User: What surface does this nanobody cover on its target, a response regulator from Sphingomonadaceae?

Target sequence, possibly a single domain: MSIERVLIVEDEPLIAMMLEDFLEMLGKQLAGTCDTVQSALATIADERPDAAILDINLSGGEKSWAVADALAAAGIPFVLSSGGDEVTDGHADRPRLTKPYTMDGVEKALAALDT

Starting nanobody: QVQLVESGGGSAQPGGSLRLSCAVSGSAFSINEMGWFRQAPGKQRELVARINRIERSTNYADSVKGRFTISRDNGWNTVYLQSNSLKPEDSAVYYCNVLKLRLLPGVTDDYWGQGTQVTVSS

Backbone model:
Amino acid sequence: MSIERVLIVEDEPLIAMMLEDFLEMLGKQLAGTCDTVQSALATIADERPDAAILDINLSGGEKSWAVADALAAAGIPFVLSSGGDEVTDGHADRPRLTKPYTMDGVEKALAALDT
Amino acid sequence: QVQLVESGGGSAQPGGSLRLSCAVSGSAFSINEMGWFRQAPGKQRELVARINRIERSTNYADSVKGRFTISRDNGWNTVYLQSNSLKPEDSAVYYCNVLKLRLLPGVTDDYWGQGTQVTVSS
């Protein structure tokens, strides 16, 4: 399956916009950019992304594990983004991105999904 | 190439409602601000409403506060203007405006729609 339409789940606007810049330069399309679990779940249902970049920590101390579970249930590959947090909830085998991101790092993480 | 497509304009009676939409086609990445401006014949173009991503803020012209609501979709690809309690003085061409901010090297690009007519009968 080729990765063309990527969902970003990230609550920091500058980080989200940087990831959007990287995706555009890599020739990808946005399925959406979401900053909450609720909006991410709705976008998965409505837009059916090919892949996702998923930040573990969202605003207000909210963890994104419900989104990770939904992506897994839908068979949508995803990369976990963290500031160094330990990965739990059965998603330890997902590719990882650590902040600060680089274009090379994003490209390699997406390529790992495109087996 | 970014293109903006407005829709939802038309005629309304006083007290009525219209929902304007503006969809971004082409390169929809890195959108920092979306908004609506309007221009009546013989008047300067004026801000109606805007929503800003980095600031996490909305702003409204005093003349529409409490009557109009700006919103956007999750992906910043579409901005909406719910225009309630319409008055004849709201009659104008409404323009969608989108600002992109590319973080490296920090360049802002400004895009405008072709406009959609709103006419409120007296």

Advisor: It covers a mostly helical patch where the target's hydrophobic Leu14, Met17 and Met18 lie beside the acidic Glu20, Asp21 and Glu24, with loop residues at the edges. Numbering is sequential along each chain, not an antibody scheme. All structures and effects on binding here are computational predictions, not measurements.

User: True or false: in the first trial, with Ser30Phe+Leu101Thr, the binder no longer binds as well as the starting design.

Advisor: True, it is predicted to bind less well, so the starting design stays. In CDR1, Ser30 hydrogen-bonds to the target's Asp21. Phenylalanine keeps a backbone bond to Glu20 but replaces the hydroxyl with a ring lying against acidic side chains. In CDR3, the shorter Thr101 only grazes the target's Met17, which leucine rests against. Either change could be responsible.

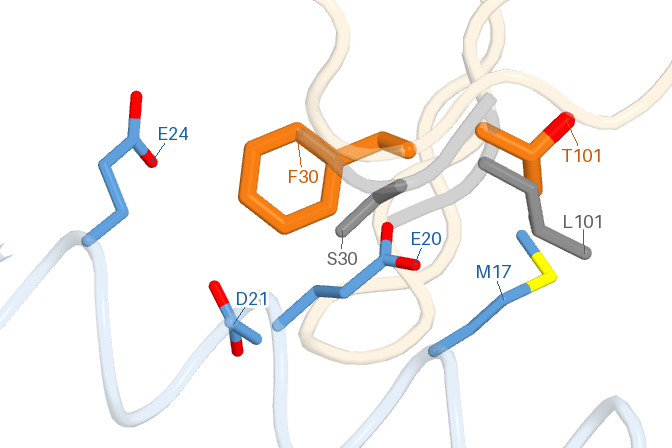
Ser30Phe+Leu101Thr near the target's Met17, Glu20, Asp21 and Glu24, with old side chains gray, new ones orange and target residues blue. In every panel, a dashed line is a polar contact in that particular model; the text counts only contacts that most of the models share.

User: If we make Phe29Tyr+Asp110Glu, do we lose affinity?

Advisor: No, we are predicted to gain it, and this becomes the best design so far. Like phenylalanine, Tyr29 in CDR1 lies against the target's Glu20, Leu23, Glu24 and Leu30. It gives up contact with Gln29 but hydrogen-bonds to the backbone of Lys28, while the binder's Ser30 picks up Met17. The new bond is a plausible cause, though CDR3 residue 110, without a lasting target contact in either form, changes too.

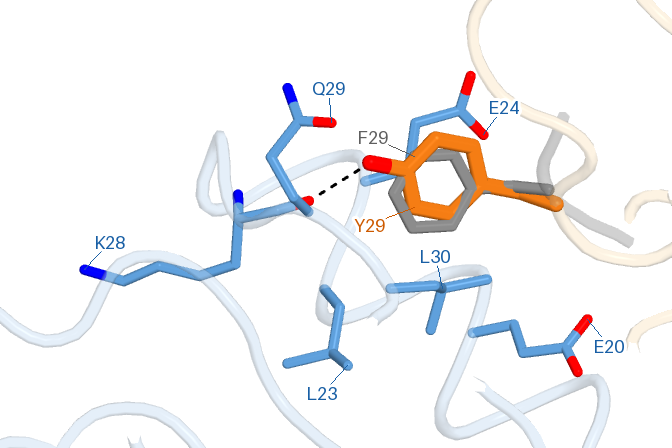
Phe29Tyr beside the target's Glu20, Leu23, Glu24, Lys28, Gln29 and Leu30.

User: Will Lys100Tyr+Arg102Lys let the binder engage the target more strongly?

Advisor: No, far less strongly in the prediction, which yields no reliable complex. Lys100 in CDR3 forms a salt bridge with the target's Glu24, while Arg102 only brushes Asp21. Removing a positive charge from this acidic patch is the likelier problem, but the mutations aren't separated.

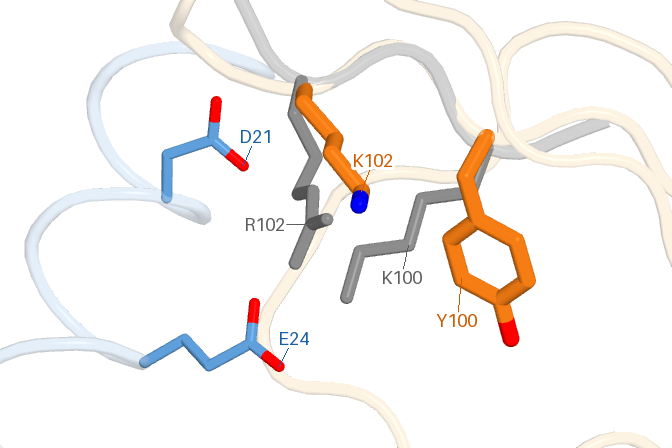
Lys100Tyr+Arg102Lys laid onto the earlier design's pose, with the target's Asp21 and Glu24.

User: What verdict would you give Arg53Asn+Arg56Asn?

Advisor: Very unfavourable; predicted binding drops sharply, and the binder's placement becomes uncertain. In CDR2, Arg53 lies along the target's Met17 and pairs with Glu20, while Arg56 touches Pro13 and hydrogen-bonds to the backbone of Asp11. Short, neutral asparagines probably lack the reach and charge for these roles.

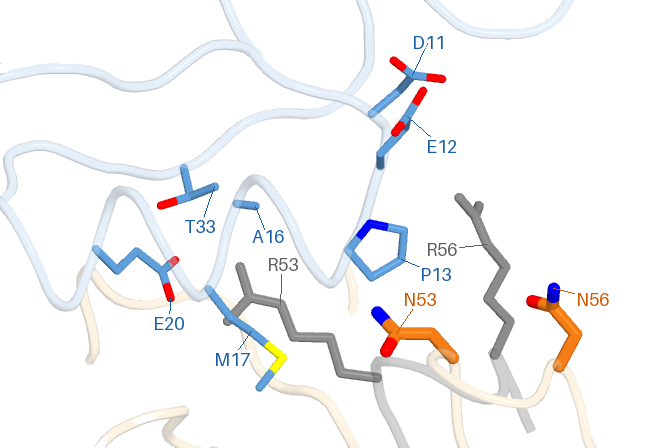
Arg53Asn+Arg56Asn with target residues including Asp11, Pro13, Met17 and Glu20.

User: Is Glu55Asp an upgrade over the best design so far?

Advisor: No, it's a large predicted downgrade, although neither residue holds a contact with the target. The binder's Arg56 gains a salt bridge to Asp35 and its Ser30 a bond to the Met17 backbone, but Ser30 and Asn32 stop packing against Met17, and Tyr29 leaves Leu23. Shortening this CDR2 side chain may shift the loops, though the contacts don't clearly explain so large a loss.

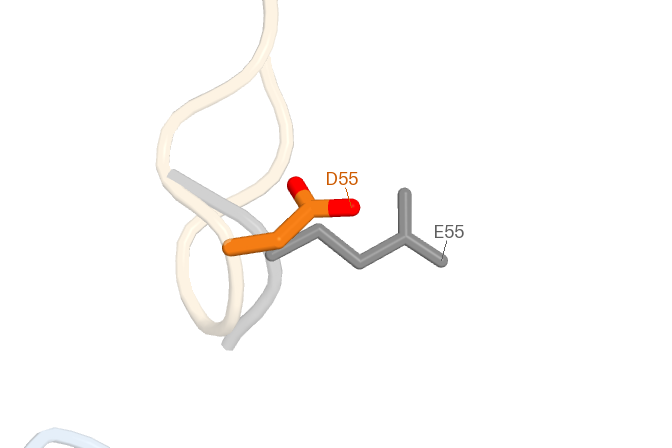
Glu55Asp, with no target residue close enough to be drawn.

User: True or false: Tyr29Met leaves the binder binding less well.

Advisor: True, much less well by prediction. Methionine still reaches the target's Glu20, Glu24 and Leu30 and adds Gln29, but loses Leu23 and the bond to Lys28. The binder's Leu104 also parts from the target's Phe22. A flexible chain seems a poor substitute for a flat, rigid ring here.

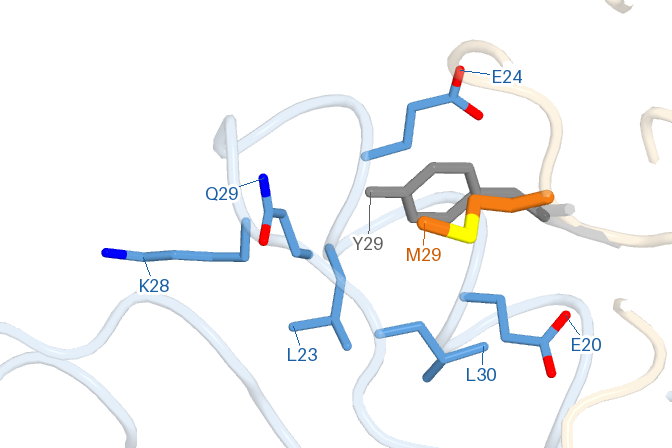
Tyr29Met among the target's Glu20, Leu23, Glu24, Lys28, Gln29 and Leu30.

User: Do we lose affinity with Arg53Asn+Leu104Val?

Advisor: Yes, predicted affinity falls steeply, and no dependable pose emerges. Asparagine cannot reproduce Arg53's salt bridge to the target's Glu20, and valine may be too short to reach Phe22 from CDR3 as Leu104 does. Both trials containing Arg53Asn lose the pose, which casts suspicion on it without isolating it.

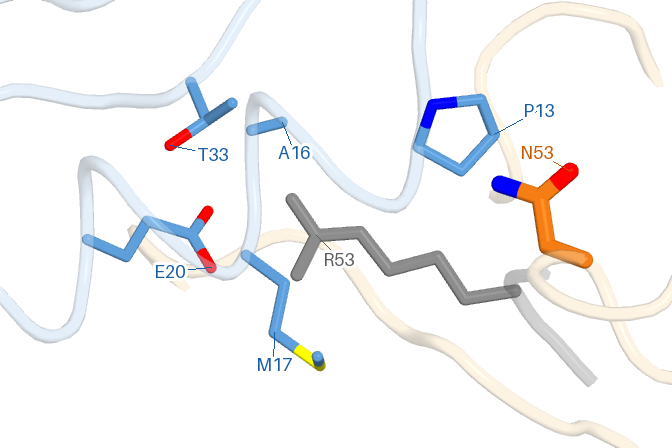
Arg53Asn near the target's Pro13, Ala16, Met17, Glu20 and Thr33.

User: Will Ser30Leu+Arg102Lys strengthen engagement?

Advisor: No, modelled binding is far weaker, with no trustworthy arrangement of the two proteins. Ser30 sits against the target's Met17 and bonds to Glu20 and Asp21, so leucine may crowd that spot while removing the hydroxyl. Lysine preserves the charge at binder position 102, but its share of the loss is unknown.

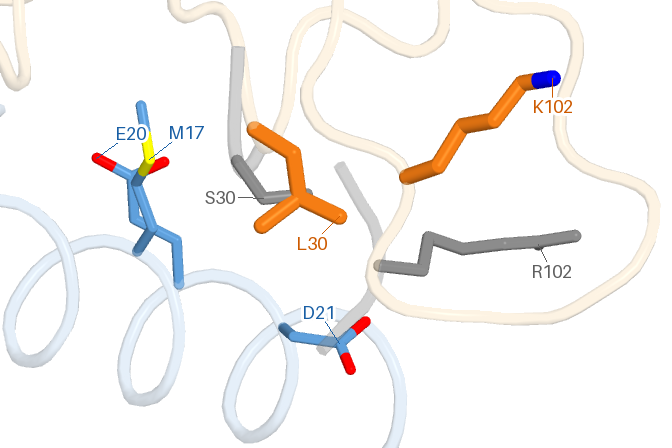
Ser30Leu+Arg102Lys beside the target's Met17, Glu20 and Asp21.

User: What is your verdict on Ser30Met alone?

Advisor: Strongly unfavourable; computed binding goes down and the pose is unresolved. This single mutation shows that replacing the binder's serine can be enough to disrupt the modelled complex. Methionine is longer and cannot supply the hydroxyl's bond to the target's Asp21, suggesting that this site suits something small and polar.

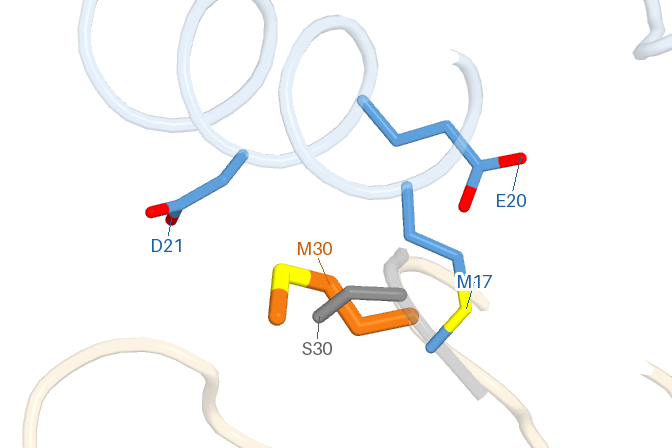
Ser30Met next to the target's Met17, Glu20 and Asp21.

User: Is Pro105Leu an upgrade?

Advisor: Yes, it's a predicted upgrade and becomes the best design so far. Neither side chain settles against the target, but the neighbouring Leu104 now touches the target's Asp21 and Met25 and makes a backbone hydrogen bond to Asp21. Ser30 meanwhile loses its Met17 contact and its bond to Asp21. Proline restricts the backbone, so removing it may let CDR3 fit the helix more closely.

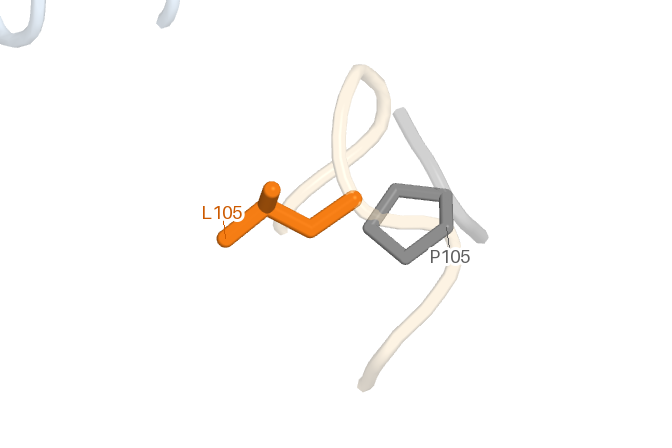
Pro105Leu, with no target residue near enough to be drawn.

User: True or false: with Leu103Ser, the binder falls short of the best design so far.

Advisor: True, far short in predicted binding. The binder's Leu103 in CDR3 covers the target's Leu14, Met17 and Met18. Serine keeps the backbone bond to Asp21 and adds a side-chain bond, but abandons that hydrophobic patch, and Leu104 loses its own bond to Asp21. The new polar contact apparently cannot repay the lost burial.

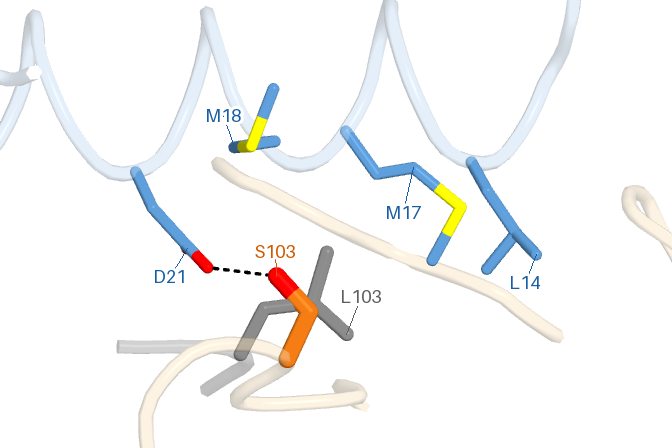
Leu103Ser facing the target's Leu14, Met17, Met18 and Asp21.

User: If we make Tyr29Val, does affinity suffer?

Advisor: Yes, it is expected to fall a long way. Valine touches only the target's Glu20 and Glu24, losing Leu23, Leu30 and the Lys28 bond. Elsewhere, Ser30 regains its bond to Asp21 and Arg102 replaces Lys100 as Glu24's partner, while Leu103 slips off Met18. Valine seems too short to span the surface that a ring covers.

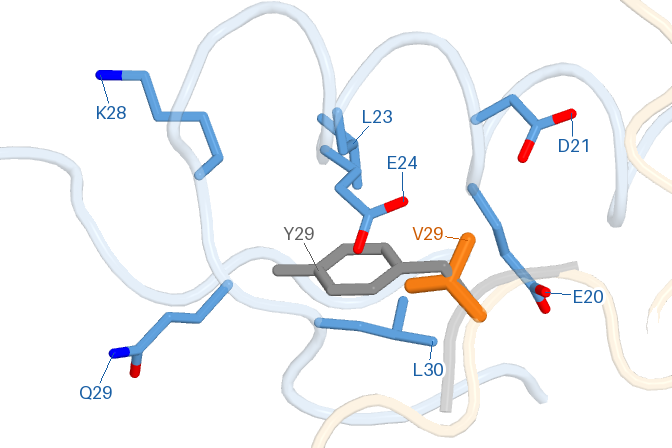
Tyr29Val with target residues including Glu20, Leu23, Glu24, Lys28 and Leu30.

User: Will Leu103Phe+Asp109Glu let it engage more strongly?

Advisor: Yes, more strongly by prediction, making this the best design so far. Phe103 keeps the target's Leu14, Met17 and Met18 and the backbone bond to Asp21, and now also leans against Asp21. Ser30 regains Met17 and Tyr29 leaves Leu23, while Leu104 trades Asp21 for the target's own Met103. The larger ring plausibly fills the hydrophobic patch better, but CDR3 residue 109, which stays off the target in both forms, may contribute.

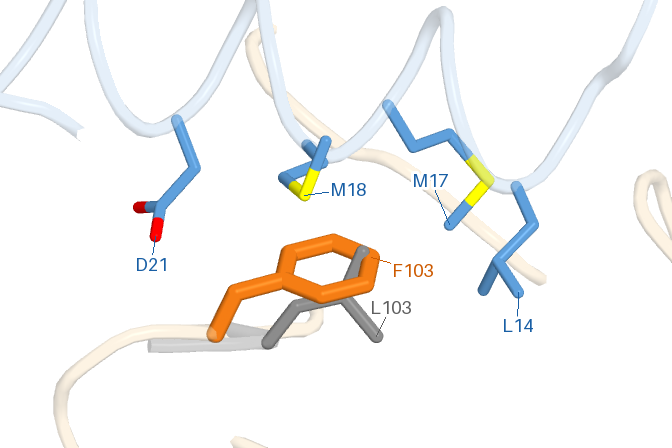
Leu103Phe against the target's Leu14, Met17, Met18 and Asp21.

User: How would you judge Ser30Asn+Asn32Leu?

Advisor: Very unfavourable; predicted binding goes well down. Asn30 adds hydrogen bonds to the target's Asp21, and Leu32, also in CDR1, touches Met17 as asparagine does. However, Phe103 loses Leu14 and Met17, and Leu104 swings from the target's Met103 back to Asp21. The altered CDR1 may displace CDR3 from the hydrophobic patch, though either mutation could be the cause.

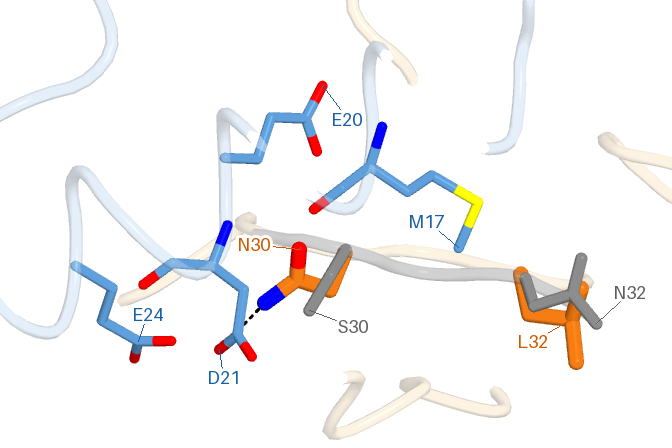
Ser30Asn+Asn32Leu near the target's Met17, Glu20, Asp21 and Glu24.

User: Is Arg53Tyr+Phe103Leu an upgrade?

Advisor: No, it's a steep computed downgrade, with no convincing docked position. Tyrosine removes the charge that pairs with the target's Glu20, and leucine puts a smaller group over Leu14, Met17 and Met18. Earlier designs hold their pose with Leu103, so Arg53Tyr is the stronger suspect.

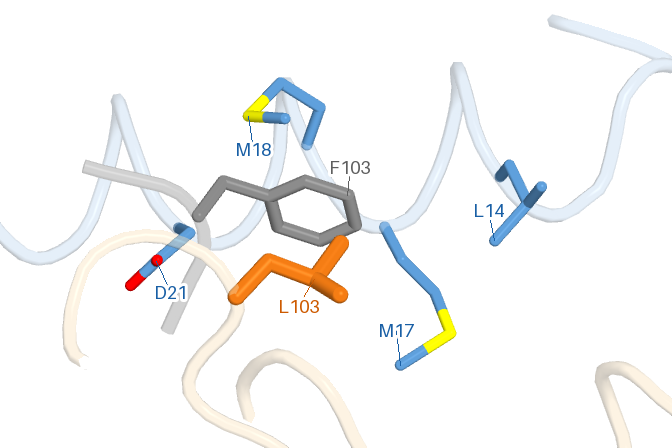
Phe103Leu beside the target's Leu14, Met17, Met18 and Asp21.

User: True or false: Arg53Lys+Ile54Phe weakens binding.

Advisor: True, it is predicted to weaken it greatly, leaving the binding mode undetermined. Both original CDR2 residues rest against the target's Met17. Lysine keeps the charge but may not match arginine's geometry with Glu20, and phenylalanine may be too bulky for isoleucine's place. This trial cannot distinguish the two explanations.

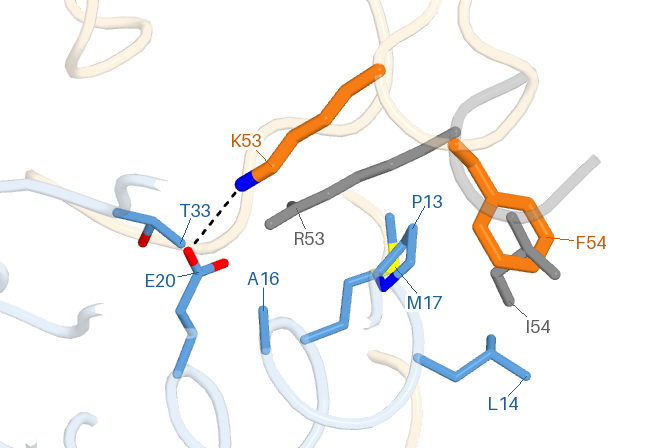
Arg53Lys+Ile54Phe with target residues including Leu14, Met17 and Glu20.

User: Do we lose affinity with Tyr29Phe+Leu101Met?

Advisor: No, predicted affinity is about the same, and the best design so far stays. Phe29 gives up the bond to the target's Lys28 but adds Leu23 and Gln29, while Met101 touches Met17 just as leucine does. Unless the mutations offset each other, the ring at position 29 matters more than its hydroxyl.

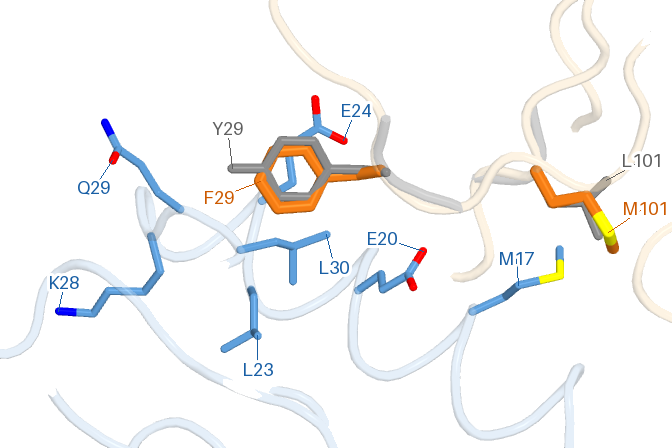
Tyr29Phe+Leu101Met with target residues including Met17, Leu23, Lys28 and Gln29.

User: Will Arg53Tyr alone tighten engagement?

Advisor: No, modelled binding is much weaker. Tyrosine rests against the target's Pro13 and Met17, but the salt bridge to Glu20 is gone, and Phe103 no longer leans on Asp21. The binder's Ser27 gains a bond to Glu24, and its Tyr29 gains contacts with Gln29 and the Leu30 backbone, without making up the loss. This isolates position 53 and suggests that packing cannot replace arginine's ion pair.

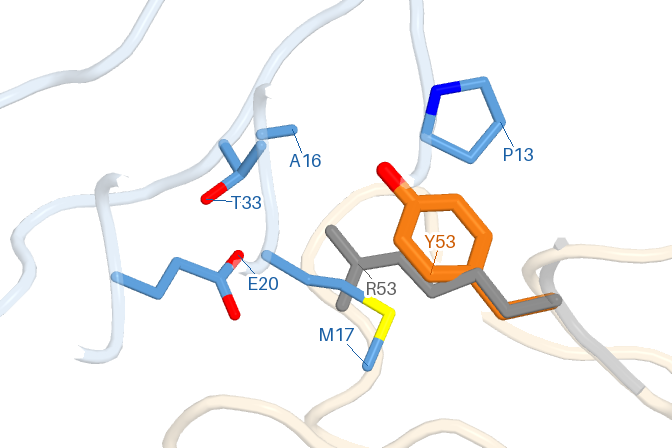
Arg53Tyr near the target's Pro13, Ala16, Met17, Glu20 and Thr33.

User: What verdict would you give Tyr29Asp+Ile31Glu?

Advisor: Strongly unfavourable; predicted binding drops and no credible pose remains. Tyr29's ring lies against the target's Glu20, Glu24 and Leu30, while Ile31 in CDR1 just skims Met17 and Glu20. The mutations remove the ring and bring negative charges toward an acidic surface, so lost packing and repulsion probably both contribute.

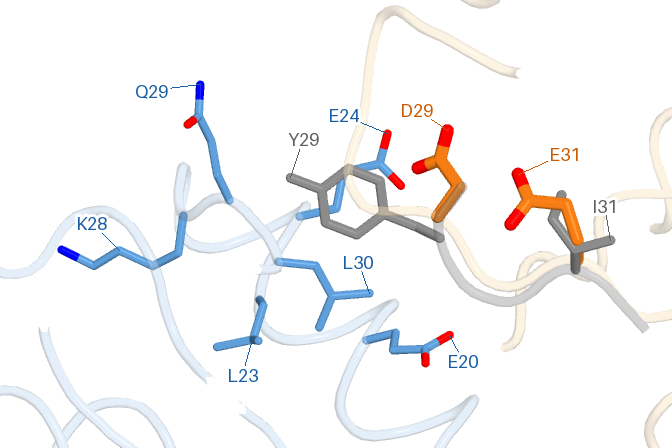
Tyr29Asp+Ile31Glu with target residues including Glu20, Glu24, Lys28 and Leu30.

User: Which design is best overall?

Advisor: The one carrying Phe29Tyr+Leu103Phe+Pro105Leu+Asp109Glu+Asp110Glu. It is predicted to bind far better than the starting nanobody, with a confidently modelled interface.

Its sequence is: QVQLVESGGGSAQPGGSLRLSCAVSGSAYSINEMGWFRQAPGKQRELVARINRIERSTNYADSVKGRFTISRDNGWNTVYLQSNSLKPEDSAVYYCNVLKLRFLLGVTEEYWGQGTQVTVSS

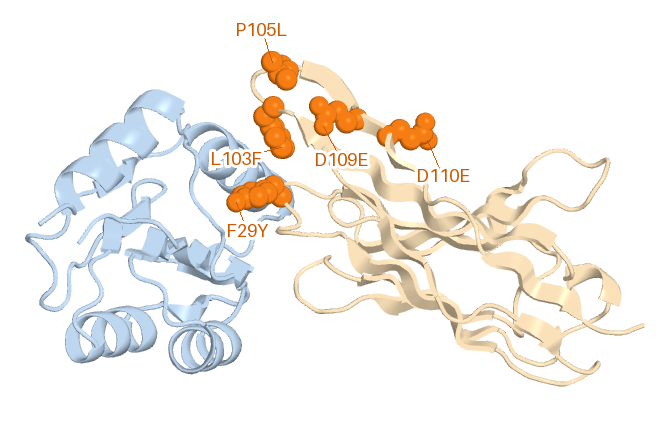
The whole final complex, with the target pale blue, the binder pale orange and side chains that differ from the start as orange spheres.

User: What does this target want from a binder?

Advisor: The predictions favour hydrophobic cover beside positive charge. Binder position 103 needs a large nonpolar side chain over the target's Leu14, Met17 and Met18, with phenylalanine in the best design. Ile54 and Leu101 add contact with Met17, and Leu104 reaches the target's Phe22, Met25 and Met103, apparently helped by leucine replacing proline at 105. Position 29 suits an aromatic ring, tyrosine or phenylalanine, and position 30 does best as serine.

On the acidic side, the predictions favour keeping Arg53 for the target's Glu20. Lys100 pairs with Glu24, Arg102 with Asp21 and Glu24, and Arg56 bonds to the Asp11 backbone, though none of these three is tested alone.

They argue against larger residues at 30, losing the ring at 29, a small polar residue at 103, shortening Glu55, and probably adding acids to CDR1. Extra hydrogen bonds do not appear to compensate when hydrophobic cover or the Arg53 salt bridge is lost.